# Fitting a helical minibinder to a methyltransferase domain

The starting design was a 93-residue minibinder that lay with three helices against a methyltransferase domain protein from an unclassified Candidatus Hydrogenedentes bacterium. All structures here were computed, and every verdict on binding is a prediction from a modeled interface rather than a measurement.

Target: MHKSTDLPDDRDTLDAVGATYAKNAPQDRVIRELIARTFEPHLNTAMRGLQLGFAEGVDTRLIAPKVARLDVVEGSRAFYEAGLRSGLANTVFHHALFETFLPALSDGAYDAVFVIYVLEHVQDPPGLLQLARRVLSPSGRLFIVVPNARALSRQLALRMGLLSSLYDLTENDLNHGHRRVYDRSSLARDIETAHLRIVEEGGIMLKILSDFQLNTLIEQGILGSGQIDGLYRLGFDYPDLCGSLYAVCEV

Starting design: SSKKLREEFKVLKGKVSEYMDEHREEIEKKAPGVSPPLYEVLKFIFVVQALAKFRQQGLDPKNPEDREEVEEVIEKLFPIIIDVMKDVLKQQS

A model of the two together, with the target as the first chain:
């Protein structure tokens, strides 16, 4: 059916994803602020940090001041160039593929490695995690975030006939470069396959509505900071219903 | 407009709250163990989904001429939302 190729290579895919993301979307800013809040207790200003991906930079801006220095690897030229304009004094940006960059690093070079909204995009998640594991220091921590297939909003959409499957890729997923949809067990399985140990896991923010609905309600002032904080804390009680899953891992 | 959406939300929140209170025994029977915070989340979800349906159908919860259709949408959504909550609570136990 396709004339020459079915899929672009990883660099072309990353550039296309960068071009299609909505900049400054309120719900994306909120979730990335909550991610930084969730990981902050694990960080200190003596750590050598590595972040895989840059995207819109909200989480990077909040993480960078919490560590001694931060290396950021970004395959999308557009996102990499936005990173160069970020003004973060302790941060160095690298335009590279993760699978090329990571093997060139020394063993144990980092105390904190961030893999935030990455595993749903890559060809071999356990392989990438193994590469990241090698660069972790003995006391280092790996921080993972992925979208959750079982978010309450998605389960509601399924029951309303707006979504045909929790685990099939939608057209929107493919347009954003997603290759899979995680739940808690599949994330844990990939982490275990990579020979990493989970020291903390859970969900980040109870996801009650679609991204579009959340953006609208936040923009209209209907869903404010108090409600967002409440949904974040409820996510501790209902991790499997959150919009995002996280894990903090060690060697 | 933002003012219209906020007014529609406020009116519908009142209607949904009343409907849920009238059906509290059914909610407790079908979804036992819903905590007060989760009950408020359920109400919020219900309001938003009903409002989305009204906008798809051109209905206005503030318009008395749409009253019966508005109530019918609420009645049709209720069992769907409660069944989701029931399933969710089973997954957590």
């Amino acid at each position: 059916m396709h004339k020459s190729t079915d899929l672009p290579d990883d660099r072309d895919t990353l550039d296309a994803v960068g071009a299609t993301y909505a900049k400054n979307a309120p719900q994306d800013r909120v979730i990335r602020e909550l991610i930084a809040r969730t990981f902050e207790p694990h960080l200190n200003t003596a750590m050598r940090g590595l972040q895989l991906g840059f995207a819109e930079g909200v989480d990077t801006r909040l993480i960078a001041p919490k560590v001694a220095r931060l290396d950021v690897v970004e395959g999308s030229r557009a996102f990499y160039e936005a990173g160069l304009r970020s003004g973060l004094a302790n941060t160095v940006f690298h335009h590279a593929l993760f699978e090329t960059f990571l093997p060139a690093l020394s063993d144990g070079a980092y105390d904190a490695v961030f893999v935030i909204y990455v595993l749903e995009h890559v060809q071999d998640p356990p392989g990438l995690l193994q590469l990241a594991r090698r660069v972790l220091s003995p006391s280092g921590r790996l921080f993972i975030v992925v979208p959750n297939a079982r978010a309450l909003s998605r389960q509601l959409a399924l029951r309303m006939g707006l979504l045909s499957s929790l685990y099939d890729l939608t057209e929107n997923d493919l347009n954003h470069g997603h290759r899979r949809v995680y739940d808690r067990s599949s994330l844990a399985r990939d982490i275990e396959t990579a020979h990493l140990r989970i020291v903390e896991e859970g969900g980040i923010m109870l996801k009650i509505l679609s991204d579009f609905q959340l953006n609208t309600l936040i923009e209209q002032g209907i869903l404010g900071s108090g409600q967002i904080d409440g949904l974040y804390r409820l996510g501790f009680d209902y991790p499997d219903l959150c919009g995002s899953l996280y894990a903090v891992c060690e060697v | 407009s933002s003012k219209k959406l906020r007014e529609e939300f406020k009116v519908l929140k009142g209607k949904v709250s009343e409907y849920m209170d009238e059906h509290r025994e059914e909610i407790e029977k079908k979804a036992p163990g819903v905590s007060p915070p989760l009950y408020e989340v359920l109400k919020f979800i219900f309001v938003v989904q009903a409002l989305a349906k009204f906008r798809q159908q051109g209905l206005d919860p503030k318009n008395p001429e749409d009253r019966e259709e508005v109530e019918e949408v609420i009645e049709k959504l209720f069992p769907i939302i409660i069944d989701v909550m029931k399933d969710v609570l089973k997954q957590q136990s």

Below, residues numbered 150 and above belong to the target, and the rest to the binder. Helix 2 set Val41, Phe44, Ile45 and Val48 against a hydrophobic patch that included the target's Leu152, Leu206, Ile208, Leu209 and Leu217. Helix 1 met Gln220 and Ile222, while helix 3 ran past Arg159, which formed a salt bridge with the binder's Asp87.

## Helix 1 and the loop before helix 2

Phe9Ile was evaluated first, and the predicted effect on binding was favorable. Both side chains rested against the target's Ile222, so the smaller, branched one may simply have fitted better. Elsewhere, Ser2 gained a backbone hydrogen bond to Gln220 and Gln49 a hydrogen bond to Gln213, while Phe44 lost touch with Leu209 and Ile222. Ile9 was carried forward.

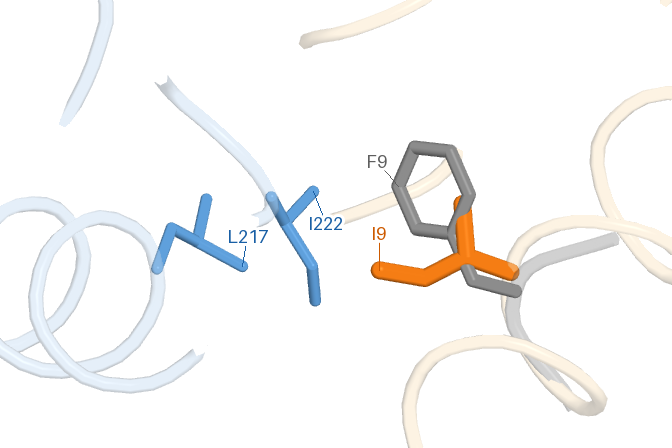
Phe9Ile near the target's Leu217 and Ile222, with the old binder laid onto the new pose; the old side chain is gray, the new one orange and the target's residues blue. Dashes in these pictures mark polar contacts in a single prediction; a bond that most other predictions lack is treated as absent in the text.

Ser35Pro with Lys43His was likely beneficial for predicted binding, relative to the best design so far. In the loop, Ser35 had hydrogen-bonded to Tyr238, which proline only grazed. Neither residue at position 43 made lasting contact with the target. The contacts did not explain the gain, though proline may have stiffened the loop. Both substitutions were kept.

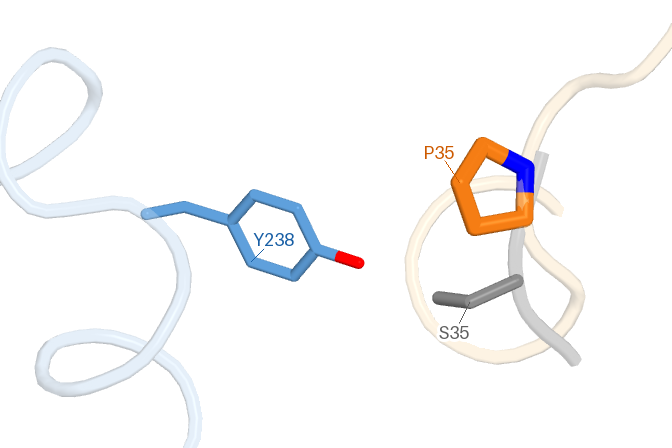
Ser35Pro beside the target's Tyr238.

## Around the target's Ile222, Arg159 and Tyr238

For Arg6Phe, Ile80Asn, Val88Ala and Gln92Leu together, the predicted verdict was strongly unfavorable. Arg6 had hydrogen-bonded to the backbone of Gln220, Ile80 had leaned on Arg159 and Met160, Val88 on Leu241, and Gln92 on Tyr238. The new design could not be placed reliably and was dropped. Losing nonpolar surface at positions 80 and 88 may have contributed.

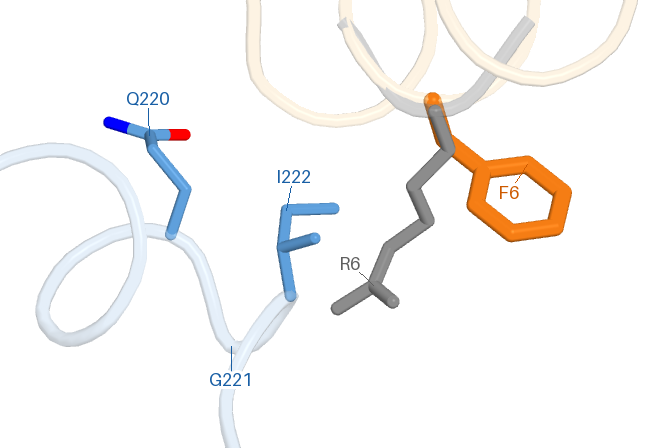
Arg6Phe laid onto the earlier design's pose, near the target's Gln220, Gly221 and Ile222.

Per the model, Arg6His, Leu42Phe, Ile80Val and Gln92Phe together probably boosted affinity. His6 stayed against Ile222 but gave up arginine's hydrogen bond, and Val80 kept Arg159 but not Met160. Phe42, on helix 2, reached Leu152, where leucine had made no steady contact, and Phe92 took over glutamine's place against Tyr238. Extra hydrophobic contact was a plausible cause, though no single substitution could be credited. This became the best design so far.

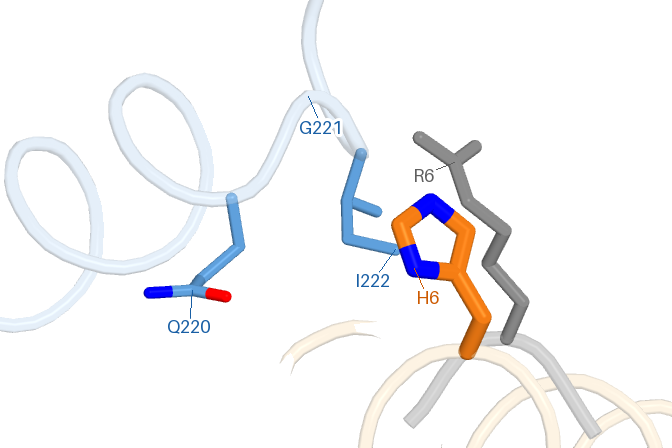
Arg6His beside the target's Gln220, Gly221 and Ile222.

## Along helix 2

Leu38Trp, Phe42Glu, Gln56Asn and Gln91Ser were evaluated together, and the computed call was strongly unfavorable. Leu38 had nestled against Tyr238 and Leu241, Phe42 had covered Leu152, and Gln91 had hydrogen-bonded to Gln155, while Gln56 had no regular partner. No trustworthy pose emerged, and the set was discarded. Tryptophan may have crowded its site, and glutamate would suit a leucine neighbor poorly.

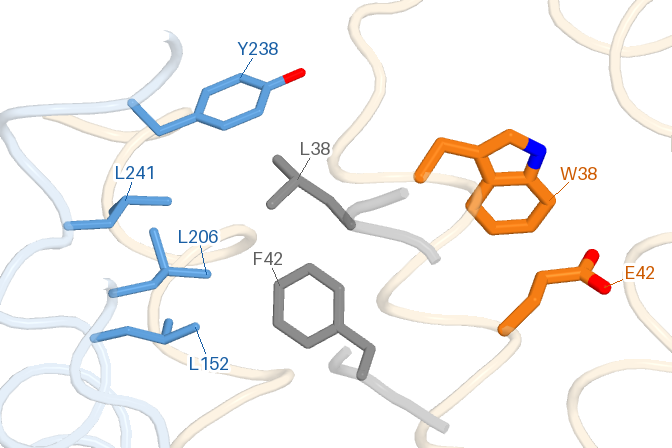
Leu38Trp and Phe42Glu laid onto the earlier design's pose, with the target's Leu152, Leu206, Tyr238 and Leu241.

His6Arg, His43Gln, Gln49Glu and Gln56Lys were, as a group, likely detrimental to predicted binding. Arg6 added hydrogen bonds to the backbone of Gly221 and Gln220, and Glu49 kept glutamine's contacts with Leu156 and Gln213 while also touching Met160. Positions 43 and 56 still had no steady partners. However, Leu38 lost Leu241 and Ile45 lost Leu156. Those losses, or a charge beside nonpolar residues at position 49, may have outweighed the new bonds. None of the four was kept.

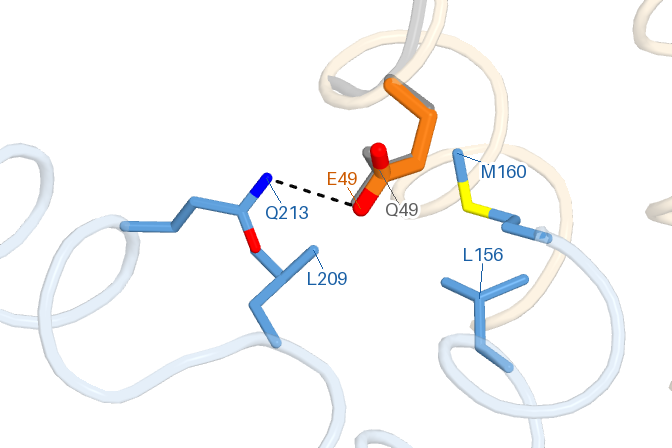
Gln49Glu among the target's Leu156, Met160, Leu209 and Gln213.

Looking at Leu5Ile, Leu38Thr, Gln49Ile and Phe92Met, the modeled verdict was far worse binding. Leu5 had rested on Gln220 and Phe92 on Tyr238, but the new contacts were too uncertain to read. Isoleucine could not supply Gln49's hydrogen bond to Gln213, and threonine offered less nonpolar surface than Leu38, so either might have mattered. The design was set aside.

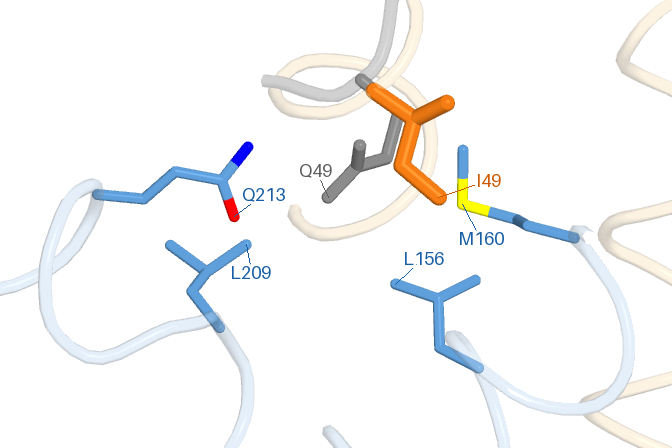
Gln49Ile laid onto the earlier design's pose, with the target's Leu156, Met160, Leu209 and Gln213.

## Helices 2 and 3 together

Per the model, Leu5Phe, Leu38Asp, Ala52Pro and Val84Ile probably lowered affinity sharply. Ala52 had only brushed Gln213, whereas Val84 had sat against Leu156 and Arg159. This design had no dependable placement and was also dropped. Aspartate brought charge to a hydrophobic site, and proline could have disrupted helix 2, so the mild change at position 84 could not be judged.

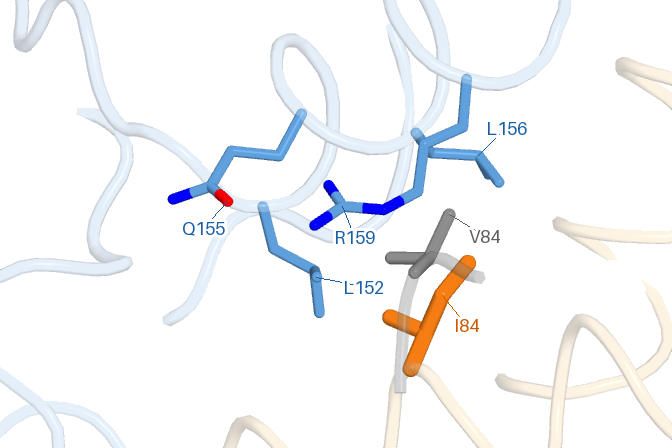
Val84Ile with the target's Leu152, Gln155, Leu156 and Arg159.

Leu38Phe, Asp83Glu, Val84Arg and Val88Asn were assessed as a set, and the prediction was strongly unfavorable. Asp83 and Val84 had both touched Arg159, and Val88 had met Leu241. The model could not settle on a pose, and nothing was carried forward. Arginine at 84 may have repelled the target's Arg159, while asparagine at 88 replaced a hydrophobic partner with a polar one.

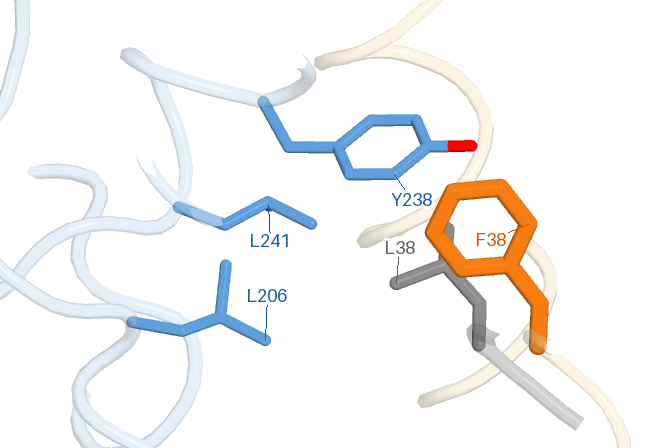
Leu38Phe laid onto the earlier design's pose, near the target's Leu206, Tyr238 and Leu241.

## Contacts with Tyr238, Gln220 and Arg159

Phe92Leu was likely neutral for predicted binding, relative to the best design so far. Leucine lay against Tyr238 as phenylalanine had, suggesting that an aromatic ring was optional. New hydrogen bonds from Gln91 to Arg150 and the Asp240 backbone brought no clear advantage. Phe92 stayed.

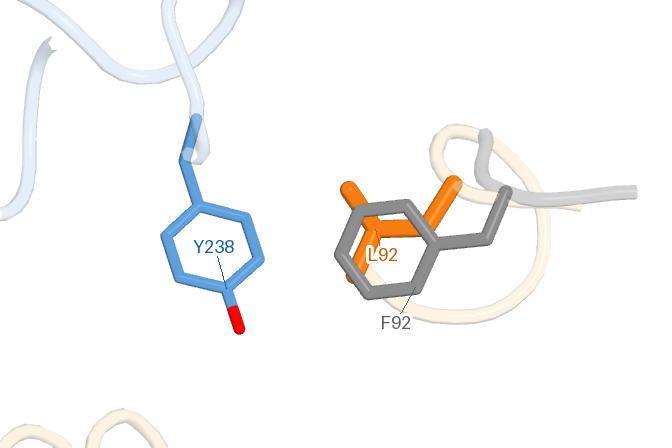
Phe92Leu beside the target's Tyr238.

For Ser2Gly, the computed verdict was neutral. Serine, at the start of helix 1, had hydrogen-bonded to Gln220, which glycine scarcely reached. That bond apparently contributed little, perhaps because water competes well at a chain end. Ser2 was retained.

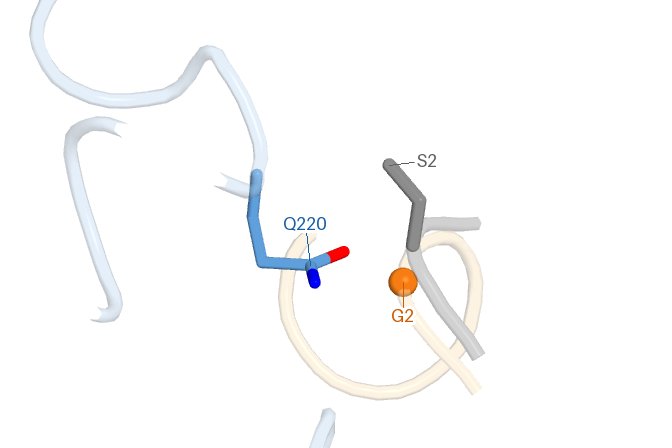
Ser2Gly next to the target's Gln220.

Per the model, Val80Ile probably left affinity about the same. Both branched side chains leaned on Arg159, so the extra carbon seemed to add little. This reversal also suggested that Ile80Val had not driven the earlier gain. Val80 remained.

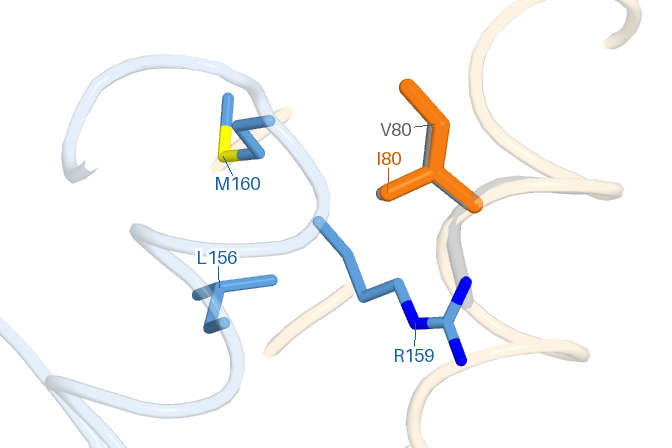
Val80Ile near the target's Leu156, Arg159 and Met160.

Leu38Phe was then evaluated alone, and the predicted call was unfavorable. Phenylalanine kept leucine's partners, Tyr238 and Leu241, while Phe92 gained Leu241 and Asp83 lost Arg159. The larger ring may have nudged helix 3 out of place. The drop was smaller than in the earlier set containing Leu38Phe, implicating the helix 3 substitutions there as well. Leu38 stayed.

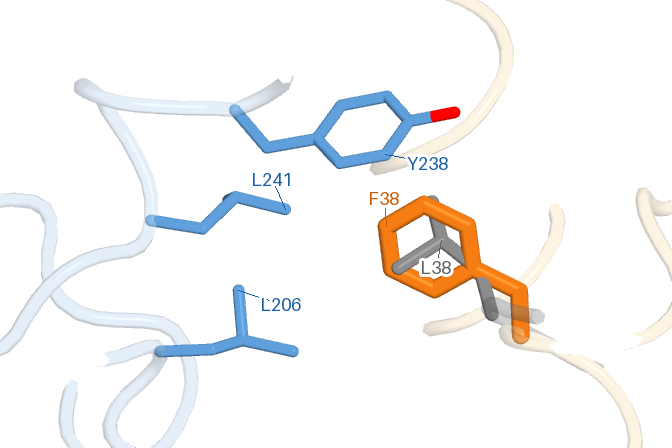
Leu38Phe with the target's Leu206, Tyr238 and Leu241.

His6Arg with Asp83Ala was likely neutral for modeled binding. Arg6 kept the Ile222 contact and again hydrogen-bonded to the backbone of Gln220 and Gly221, while Ala83 still touched Arg159. Either both substitutions mattered little, or the new bonds offset the loss of a negative charge near Arg159. Neither was adopted.

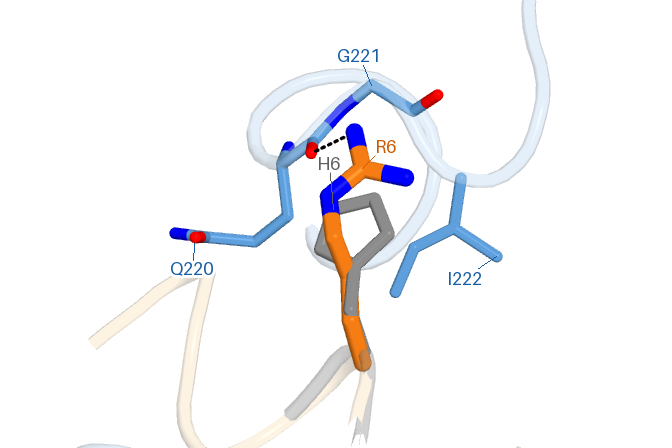
His6Arg beside the target's Gln220, Gly221 and Ile222.

## What this target wants

The best design overall carried Arg6His, Phe9Ile, Ser35Pro, Leu42Phe, Lys43His, Ile80Val and Gln92Phe. It had a confidently modeled interface and was predicted to bind far better than the start.

Final design: SSKKLHEEIKVLKGKVSEYMDEHREEIEKKAPGVPPPLYEVFHFIFVVQALAKFRQQGLDPKNPEDREEVEEVIEKLFPVIIDVMKDVLKQFS

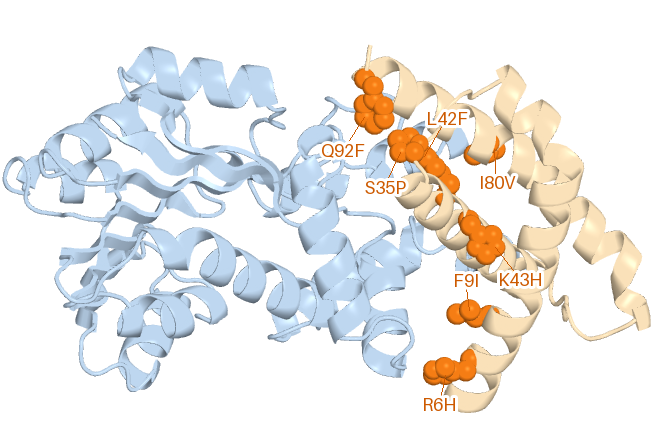
The final complex, with the target pale blue, the binder pale orange and side chains that differ from the start as orange spheres.

The predictions favored a hydrophobic face on helix 2. Val41, Phe44, Ile45 and Val48 covered the target's leucine-rich patch throughout the accepted designs, though they were never varied, and Phe42 extended that face to Leu152. Leucine was preferred to phenylalanine at position 38, and isoleucine to phenylalanine at position 9, so more bulk did not necessarily help.

On helix 3, the favored designs kept valines at 84 and 88 against the target's Leu156 and Leu241. Position 80 accepted valine or isoleucine, and position 92 phenylalanine or leucine. Polar contacts complemented these, with the binder's Asp87 paired with Arg159, Gln49 with Gln213, and Gln91 with Gln155.

The predictions argued against charged or polar residues at positions 38, 42, 84 and 88, and against proline within helix 2, although that evidence came from combined substitutions. Extra hydrogen bonds around the target's Gln220 brought no clear predicted benefit, and well-fitted nonpolar contact appeared to matter more.